# Side-chain swaps in a minibinder against ribonuclease VapC

The target is ribonuclease VapC from Devosia.

Target sequence: MIALDTNVLARLLVGDDEKQARAAQHLIAQHDSTDPIFVGREVIIELVWLLTARYEYPVDAVRAALDGLFMSANLAIEDEEMIKAAVYLAERTGADIADAIISAIAAQEGCAKIMTFDKDAAKRISGMELLA

Starting minibinder: MRLTVKEFMDRLKEFVKEKGIIFSFDEKKVRKKVEKIVGEDSESELEKFEAGMVAFHGPEFKEFFASLQ

Folding the sequences together gives this model.
């Protein structure tokens, strides 16, 4: 089993380097559900930040890209069901997608809460508490 | 939409074969999405499904979704 770095997924989704995008497509097409490519949950979080901050994707476009990724037979995403639930929660509450995933990871570890300086995150995500 | 889940899935699979799309989708996960779209007759869920398919699996899927009209 091989794994993907965030940059490979970004080239595929954004297509800002045609040669690298084709290389990514070719690699992914060589794999299927019997030998999928691993995508760590940390890669998913980095991808959300990259698409948002560097490529200035609106939240709906980030969500669409993640939804498409979740339907792939070529990829095995770590904690996929937990991440999907976090993305759904973010959509419903207006919370930041990455914050929702971080909160879900902490809950999976049995954490009672996450302390943050981010007022919006503390307001929208019940597991996050403002550190004043 | 008047398609059954089976008809939707059959058309999708034929489209993938016809266009030679090199990426695979997870049939079980995709069927769940289609079941929701058909069962709820939801234009919103169909639009979300189209956006995801186009975003990751390729812009050719715009043609597929237009063909469902």
């Amino acid at each position: 089993m091989i794994a993907l770095d965030t940059n490979v997924l970004a080239r595929l989704l954004v297509g800002d380097d045609e040669k690298q995008a084709r290389a990514a497509q070719h690699l992914i097409a060589q794999h299927d559900s019997t030998d999928p490519i691993f995508v760590g949950r940390e890669v998913i979080i980095e991808l959300v930040w990259l698409l948002t901050a560097r490529y200035e994707y609106p939240v709906d476009a980030v969500r669409a890209a993640l939804d498409g990724l979740f339907m792939s037979a070529n990829l095995a995403i770590e904690d996929e069901e937990m991440i999907k639930a976090a993305v759904y929660l973010a959509e419903r509450t207006g919370a930041d997608i990455a914050d929702a995933i971080i909160s879900a990871i902490a809950a999976q570890e049995g954490c009672a809460k996450i302390m943050t300086f981010d007022k919006d995150a503390a307001k929208r995500i019940s597991g996050m508490e403002l550190l004043a | 939409m008047r398609l059954t889940v089976k008809e939707f899935m059959d058309r999708l699979k034929e489209f993938v074969k016809e266009k030679g799309i090199i990426f695979s989708f997870d049939e079980k996960k995709v069927r769940k999405k289609v079941e929701k779209i058909v069962g709820e007759d939801s234009e919103s869920e169909l639009e979300k499904f189209e956006a995801g398919m186009v975003a990751f699996h390729g812009p050719e899927f715009k043609e597929f979704f237009a063909s469902l009209q």

All structures and outcomes here are computed predictions, plausible but never checked by measurement.

## 1. G52->Y

The swap G52->Y, in the binder's third helix, underperforms the starting design in silico. It puts a large aromatic ring where there was no side chain. Neither version settles into a reliable position on the target, so contacts cannot explain the decline. The starting design remains the incumbent.

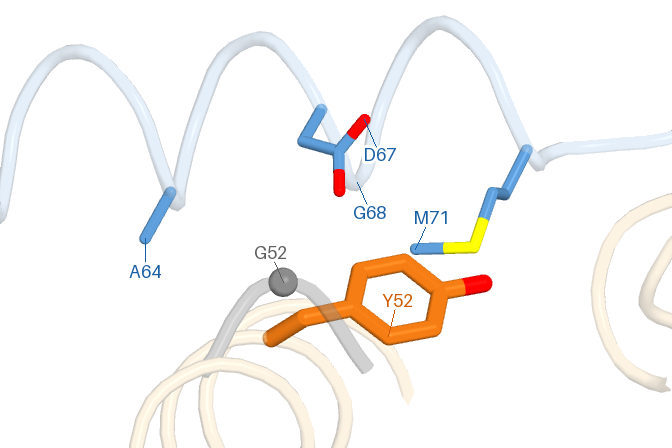
G52->Y, with the old side chain in gray, the new one in orange, and target residues A64, D67, G68 and M71 in blue. The close-ups each come from a single predicted structure, whose polar contacts are dashed; the text counts only contacts that most of the models share.

## 2. F56->V

With F56->V, also in helix 3, predicted binding is essentially unchanged. The smaller, branched valine is modelled against target G68 and L69, whereas the incumbent has no dependable placement to compare with. These contacts bring no overall advantage, and the binder keeps F56.

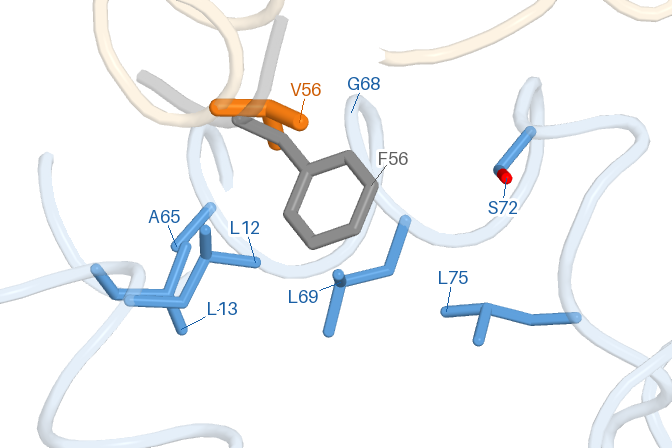
F56->V with target L12, L13, A65, G68, L69, S72 and L75.

## 3. I22->L

The candidate carrying I22->L, in the loop before binder helix 2, outperforms the incumbent by a wide margin in silico. The binder now takes up a defined position on the target, although L22 itself only grazes target A29.

So light a contact hardly explains so large a gain. Isoleucine branches next to the backbone and leucine one carbon further out, so the swap may let the loop adopt a shape that suits the target. This candidate becomes the incumbent.

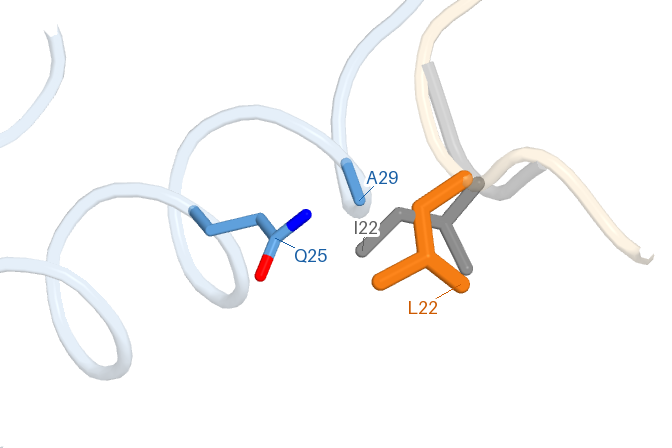
I22->L beside target Q25 and A29.

## 4. A55->R

A55->R, in helix 3, is predicted to impair binding severely. In the incumbent, binder A55 rests against A64 on a target helix, a close approach between very small side chains. With arginine, the binder's placement becomes uncertain. A long, charged side chain probably has too little room at this nonpolar spot. A55 stays.

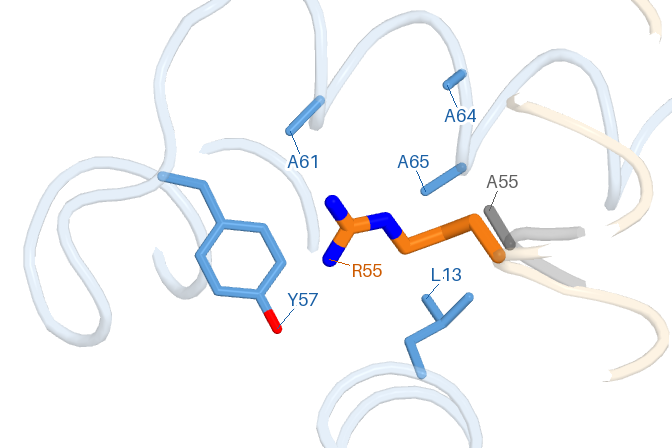
A55->R with target L13, Y57, A61, A64 and A65.

## 5. D26->V

The loop swap D26->V underperforms heavily in silico. Binder D26 makes a backbone-to-backbone hydrogen bond with M71 in a target loop, and the valine candidate has no well-defined docking.

Valine has the same backbone groups, so the damage is presumably indirect. Position 26 lies just ahead of helix 2, where a short polar side chain can stabilize a turn or cap a helix in a way that valine cannot. The incumbent keeps D26.

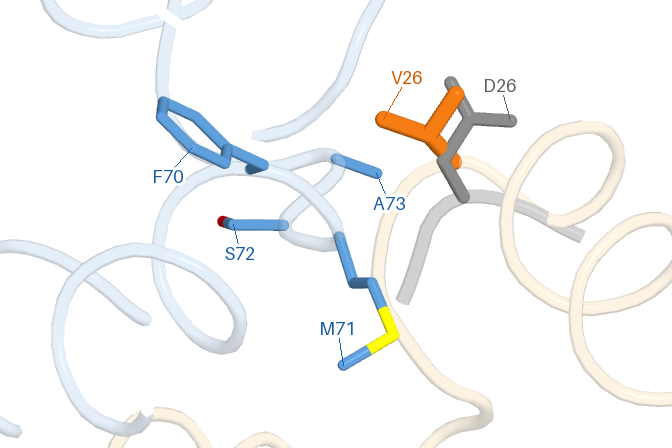
D26->V laid onto the earlier design's pose, with target F70, M71, S72 and A73.

## 6. F56->L

For F56->L, the prediction is a large loss of binding. The incumbent's F56 ring reaches from helix 3 into a mostly nonpolar patch formed by target L12, L13, G68, L69, S72 and L75. With leucine, no trustworthy arrangement of the complex emerges.

Leucine is hydrophobic too, but it may lack the size and flat face needed to fill this site. Valine was neutral here in the starting design, which had no settled interface to lose. F56 is retained.

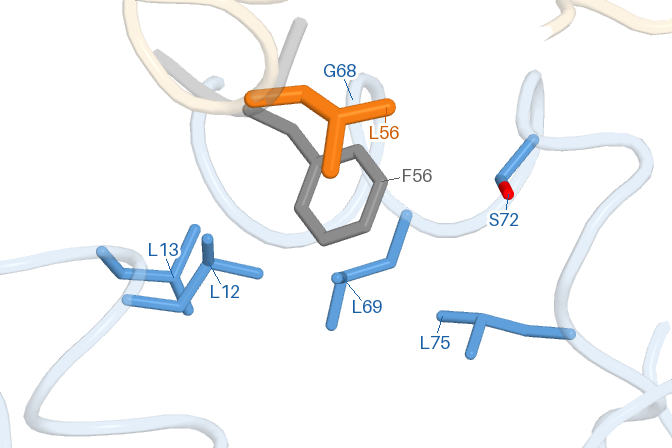
F56->L among target L12, L13, G68, L69, S72 and L75.

## 7. S24->V

S24->V, in the binder loop, falls far short of the incumbent in silico. The backbone of S24 hydrogen-bonds to the backbone of target A73 and also bonds to target N74. Once valine is there, the binder no longer docks convincingly. These bonds require the chains to lie close together, and a branched, nonpolar side chain may disturb that fit. The swap is dropped.

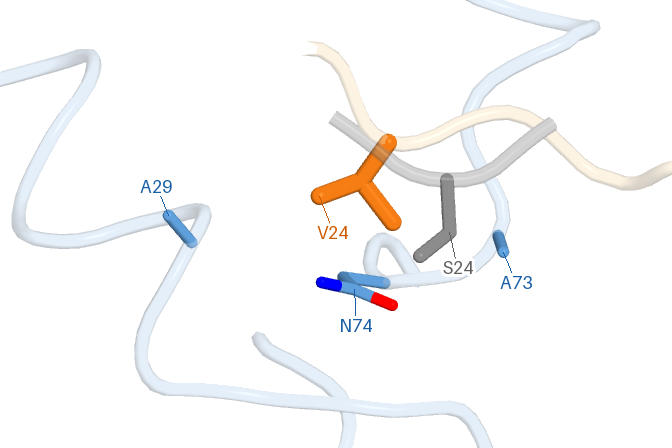
S24->V near target A29, A73 and N74.

## 8. V30->I

In helix 2, V30->I is predicted to weaken binding sharply. Binder V30 lies against target M71, while the isoleucine candidate cannot be placed with any certainty. The swap adds just one methylene and keeps the hydrophobic character, which suggests that space is tight, either against the methionine or within the binder. V30 carries forward.

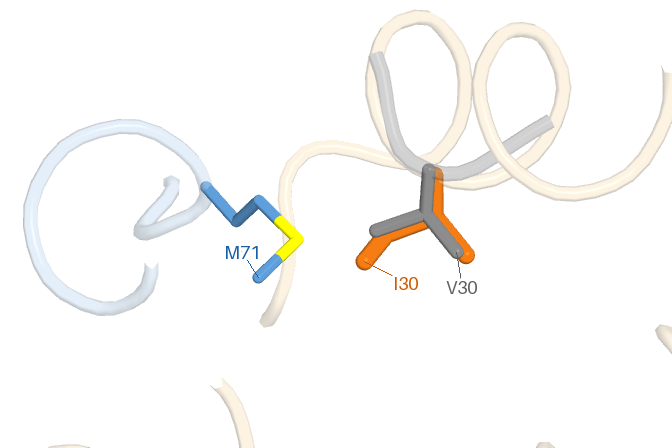
V30->I next to target M71.

## 9. S24->R

The S24->R candidate greatly underperforms the incumbent in silico. Serine's backbone bonds to target A73 and N74 give way to an unresolved binding position. Arginine is long and charged, quite unlike valine, yet it fares similarly. Both are larger than serine, so bulk or the loss of the hydroxyl is a plausible common cause. The incumbent stands.

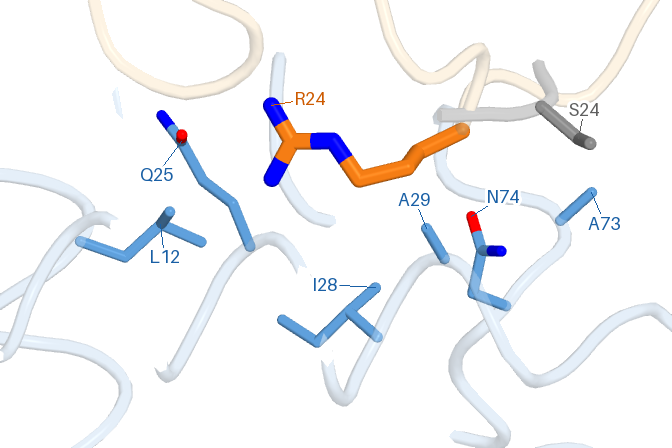
S24->R with target L12, Q25, I28, A29, A73 and N74.

## 10. D26->F

D26->F strongly impairs predicted binding. The incumbent's main-chain hydrogen bond to target M71 has no dependable counterpart, because the candidate's location on the target is unclear. Phenylalanine and valine differ in shape but are both nonpolar, supporting the inference that this loop position needs a small polar group. The swap is not kept.

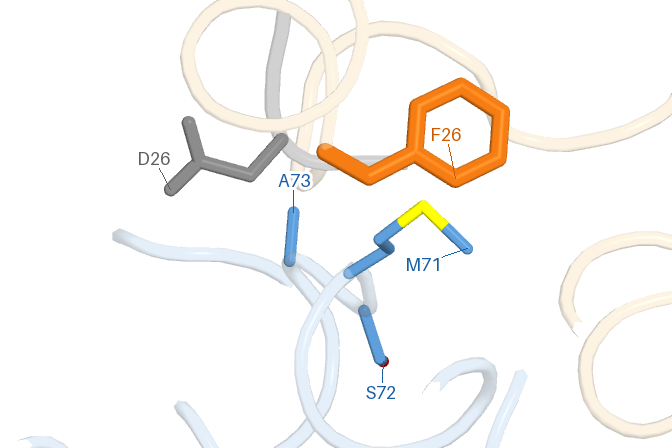
D26->F superimposed on the earlier design's pose, with target M71, S72 and A73.

## 11. F25->R

With F25->R in the same loop, the candidate does far worse in silico. Binder F25 only brushes target M71, S72 and A73, yet arginine leaves the complex poorly defined. Those faint contacts do not account for the loss. The ring may instead brace the binder's own structure, holding neighbors S24 and D26 in place for their backbone bonds. F25 remains.

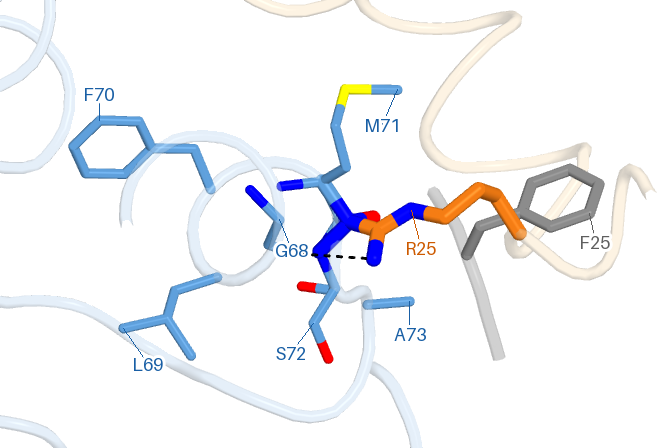
F25->R alongside the target stretch from G68 to A73.

## 12. F49->L

F49->L, in helix 3, is predicted to improve binding greatly. Both the old ring and the new leucine touch target M71, and the contact changes appear further along the helix. Binder H57 gains contact with target M71, while losing its packing against target G68 and its hydrogen bond to that residue's backbone. Binder F56 no longer reaches target L13.

The smaller side chain may let helix 3 settle more favorably around the methionine, apparently outweighing the lost hydrogen bond. This candidate, with L22 and L49, is the new incumbent.

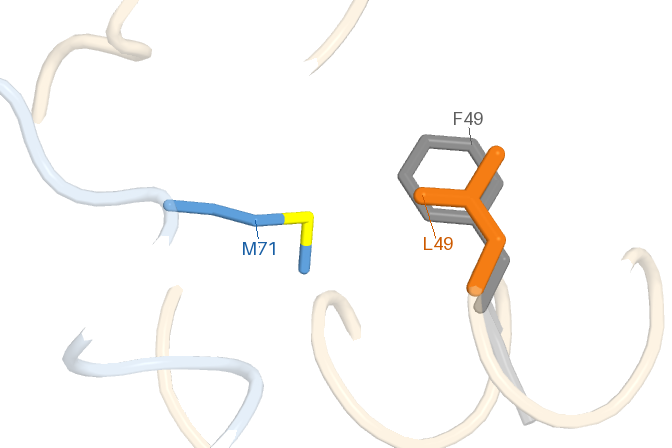
F49->L beside target M71.

## 13. H57->F

The H57->F candidate outperforms the incumbent in silico. Histidine at this helix 3 position contacts target M71, and phenylalanine keeps that contact while extending to target S72. Histidine's hydrogen bond to target G68 is already gone in the incumbent, so giving up a polar ring probably costs little, and a larger nonpolar one can cover the methionine better. F57 joins L22 and L49 in the incumbent.

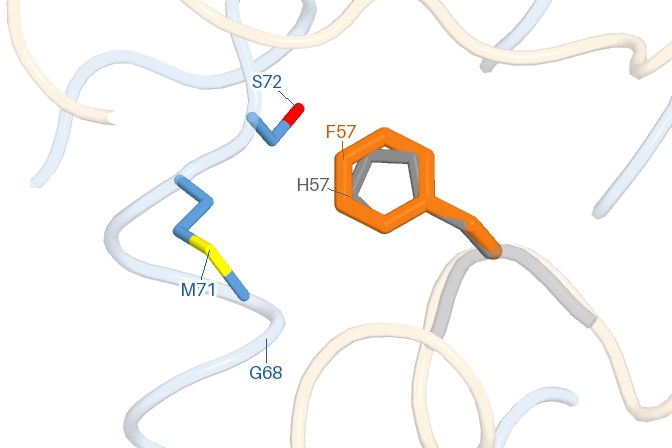
H57->F with target G68, M71 and S72.

## 14. F25->K

F25->K brings a steep drop in predicted binding. In the incumbent, F25 makes only glancing contact with target M71 and A73, and with lysine the binder finds no clear seat. As with arginine, a flexible, positively charged chain seems unable to supply the support that the ring gives the loop. The incumbent is unchanged.

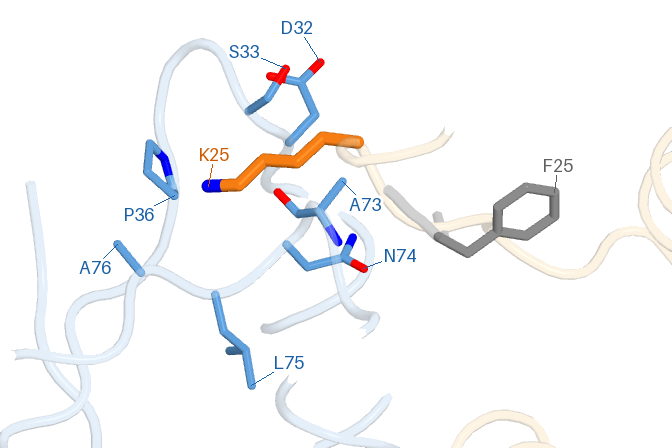
F25->K laid onto the earlier design's pose, with target D32, S33, P36 and A73 to A76.

## 15. D26->N

D26->N performs on a par with the incumbent in silico. Asparagine preserves the backbone hydrogen bond to target M71. It has nearly the shape of aspartate and remains polar, but carries no charge. Set beside the valine and phenylalanine results, this suggests that a short, hydrogen-bonding side chain matters more than the negative charge. With no gain, D26 stays.

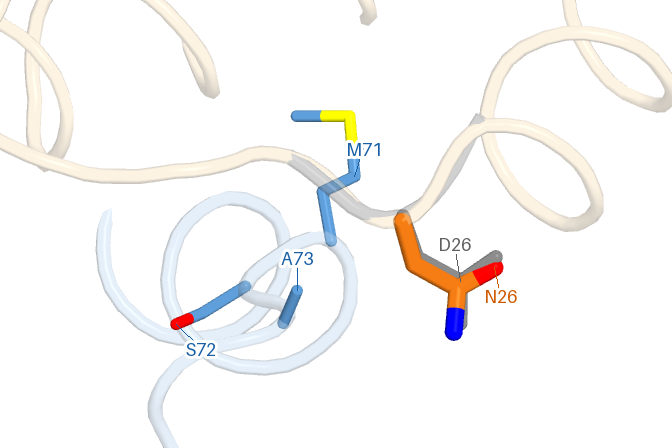
D26->N near target M71, S72 and A73.

## 16. S24->M

S24->M is predicted to impair binding drastically. The incumbent's S24 still bonds through its backbone to target A73 and N74, whereas the methionine candidate lacks a reliable docking. Branched, charged and flexible nonpolar replacements all fare poorly, pointing to serine's small size or its hydroxyl without distinguishing between them. S24 is kept.

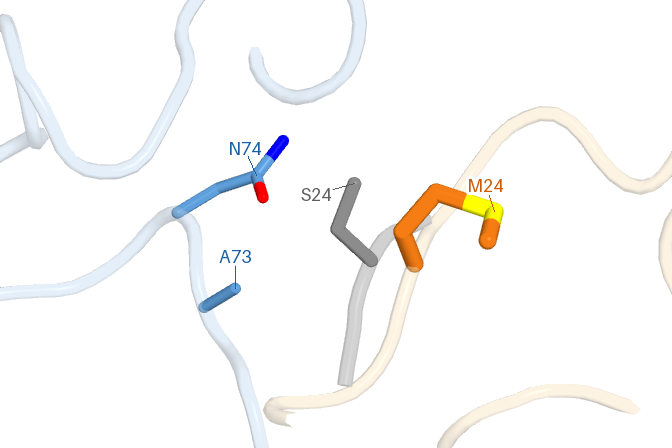
S24->M beside target A73 and N74.

## The final design

The best design overall is I22->L/F49->L/H57->F. It far outperforms the start in silico, and its interface is predicted with confidence.

Final sequence: MRLTVKEFMDRLKEFVKEKGILFSFDEKKVRKKVEKIVGEDSESELEKLEAGMVAFFGPEFKEFFASLQ

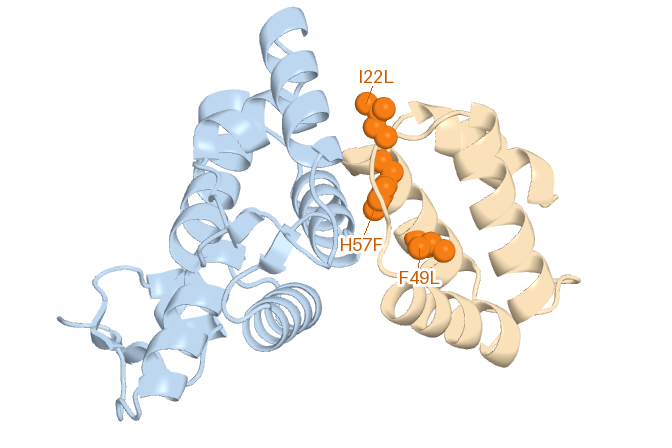
The whole final complex, with the target in pale blue, the binder in pale orange and the side chains that differ from the start as orange spheres.

## What this target wants from a binder

The predictions favor a largely hydrophobic cradle around target M71, built from binder V30, K33, L49, M53 and F57. Fit appears to count for more than bulk: leucine is preferred to phenylalanine at 49, valine to isoleucine at 30, and phenylalanine to histidine at 57. Nearby, they favor an aromatic ring at binder 56 for the patch around target L12, L69 and L75, and a small residue at 55 facing target A64.

In the binder loop, the modelled backbone bonds to target M71, A73 and N74 go with serine at 24 and aspartate or asparagine at 26. Leucine at 22 and phenylalanine at 25 are favored despite scant contact, possibly because they shape that loop.

Other modelled contacts are untested by swaps. Binder F23 lies against target L12, Q25, I28 and A29, and binder K48 forms a salt bridge with target E91. Binder K29 pairs with target E80 and hydrogen-bonds to the backbone of target F70, though it sits near the like charge of target K84.

The predictions argue against larger side chains at binder 24, 30 and 55, positive charge at 25, nonpolar residues at 26, and loss of the ring at 56.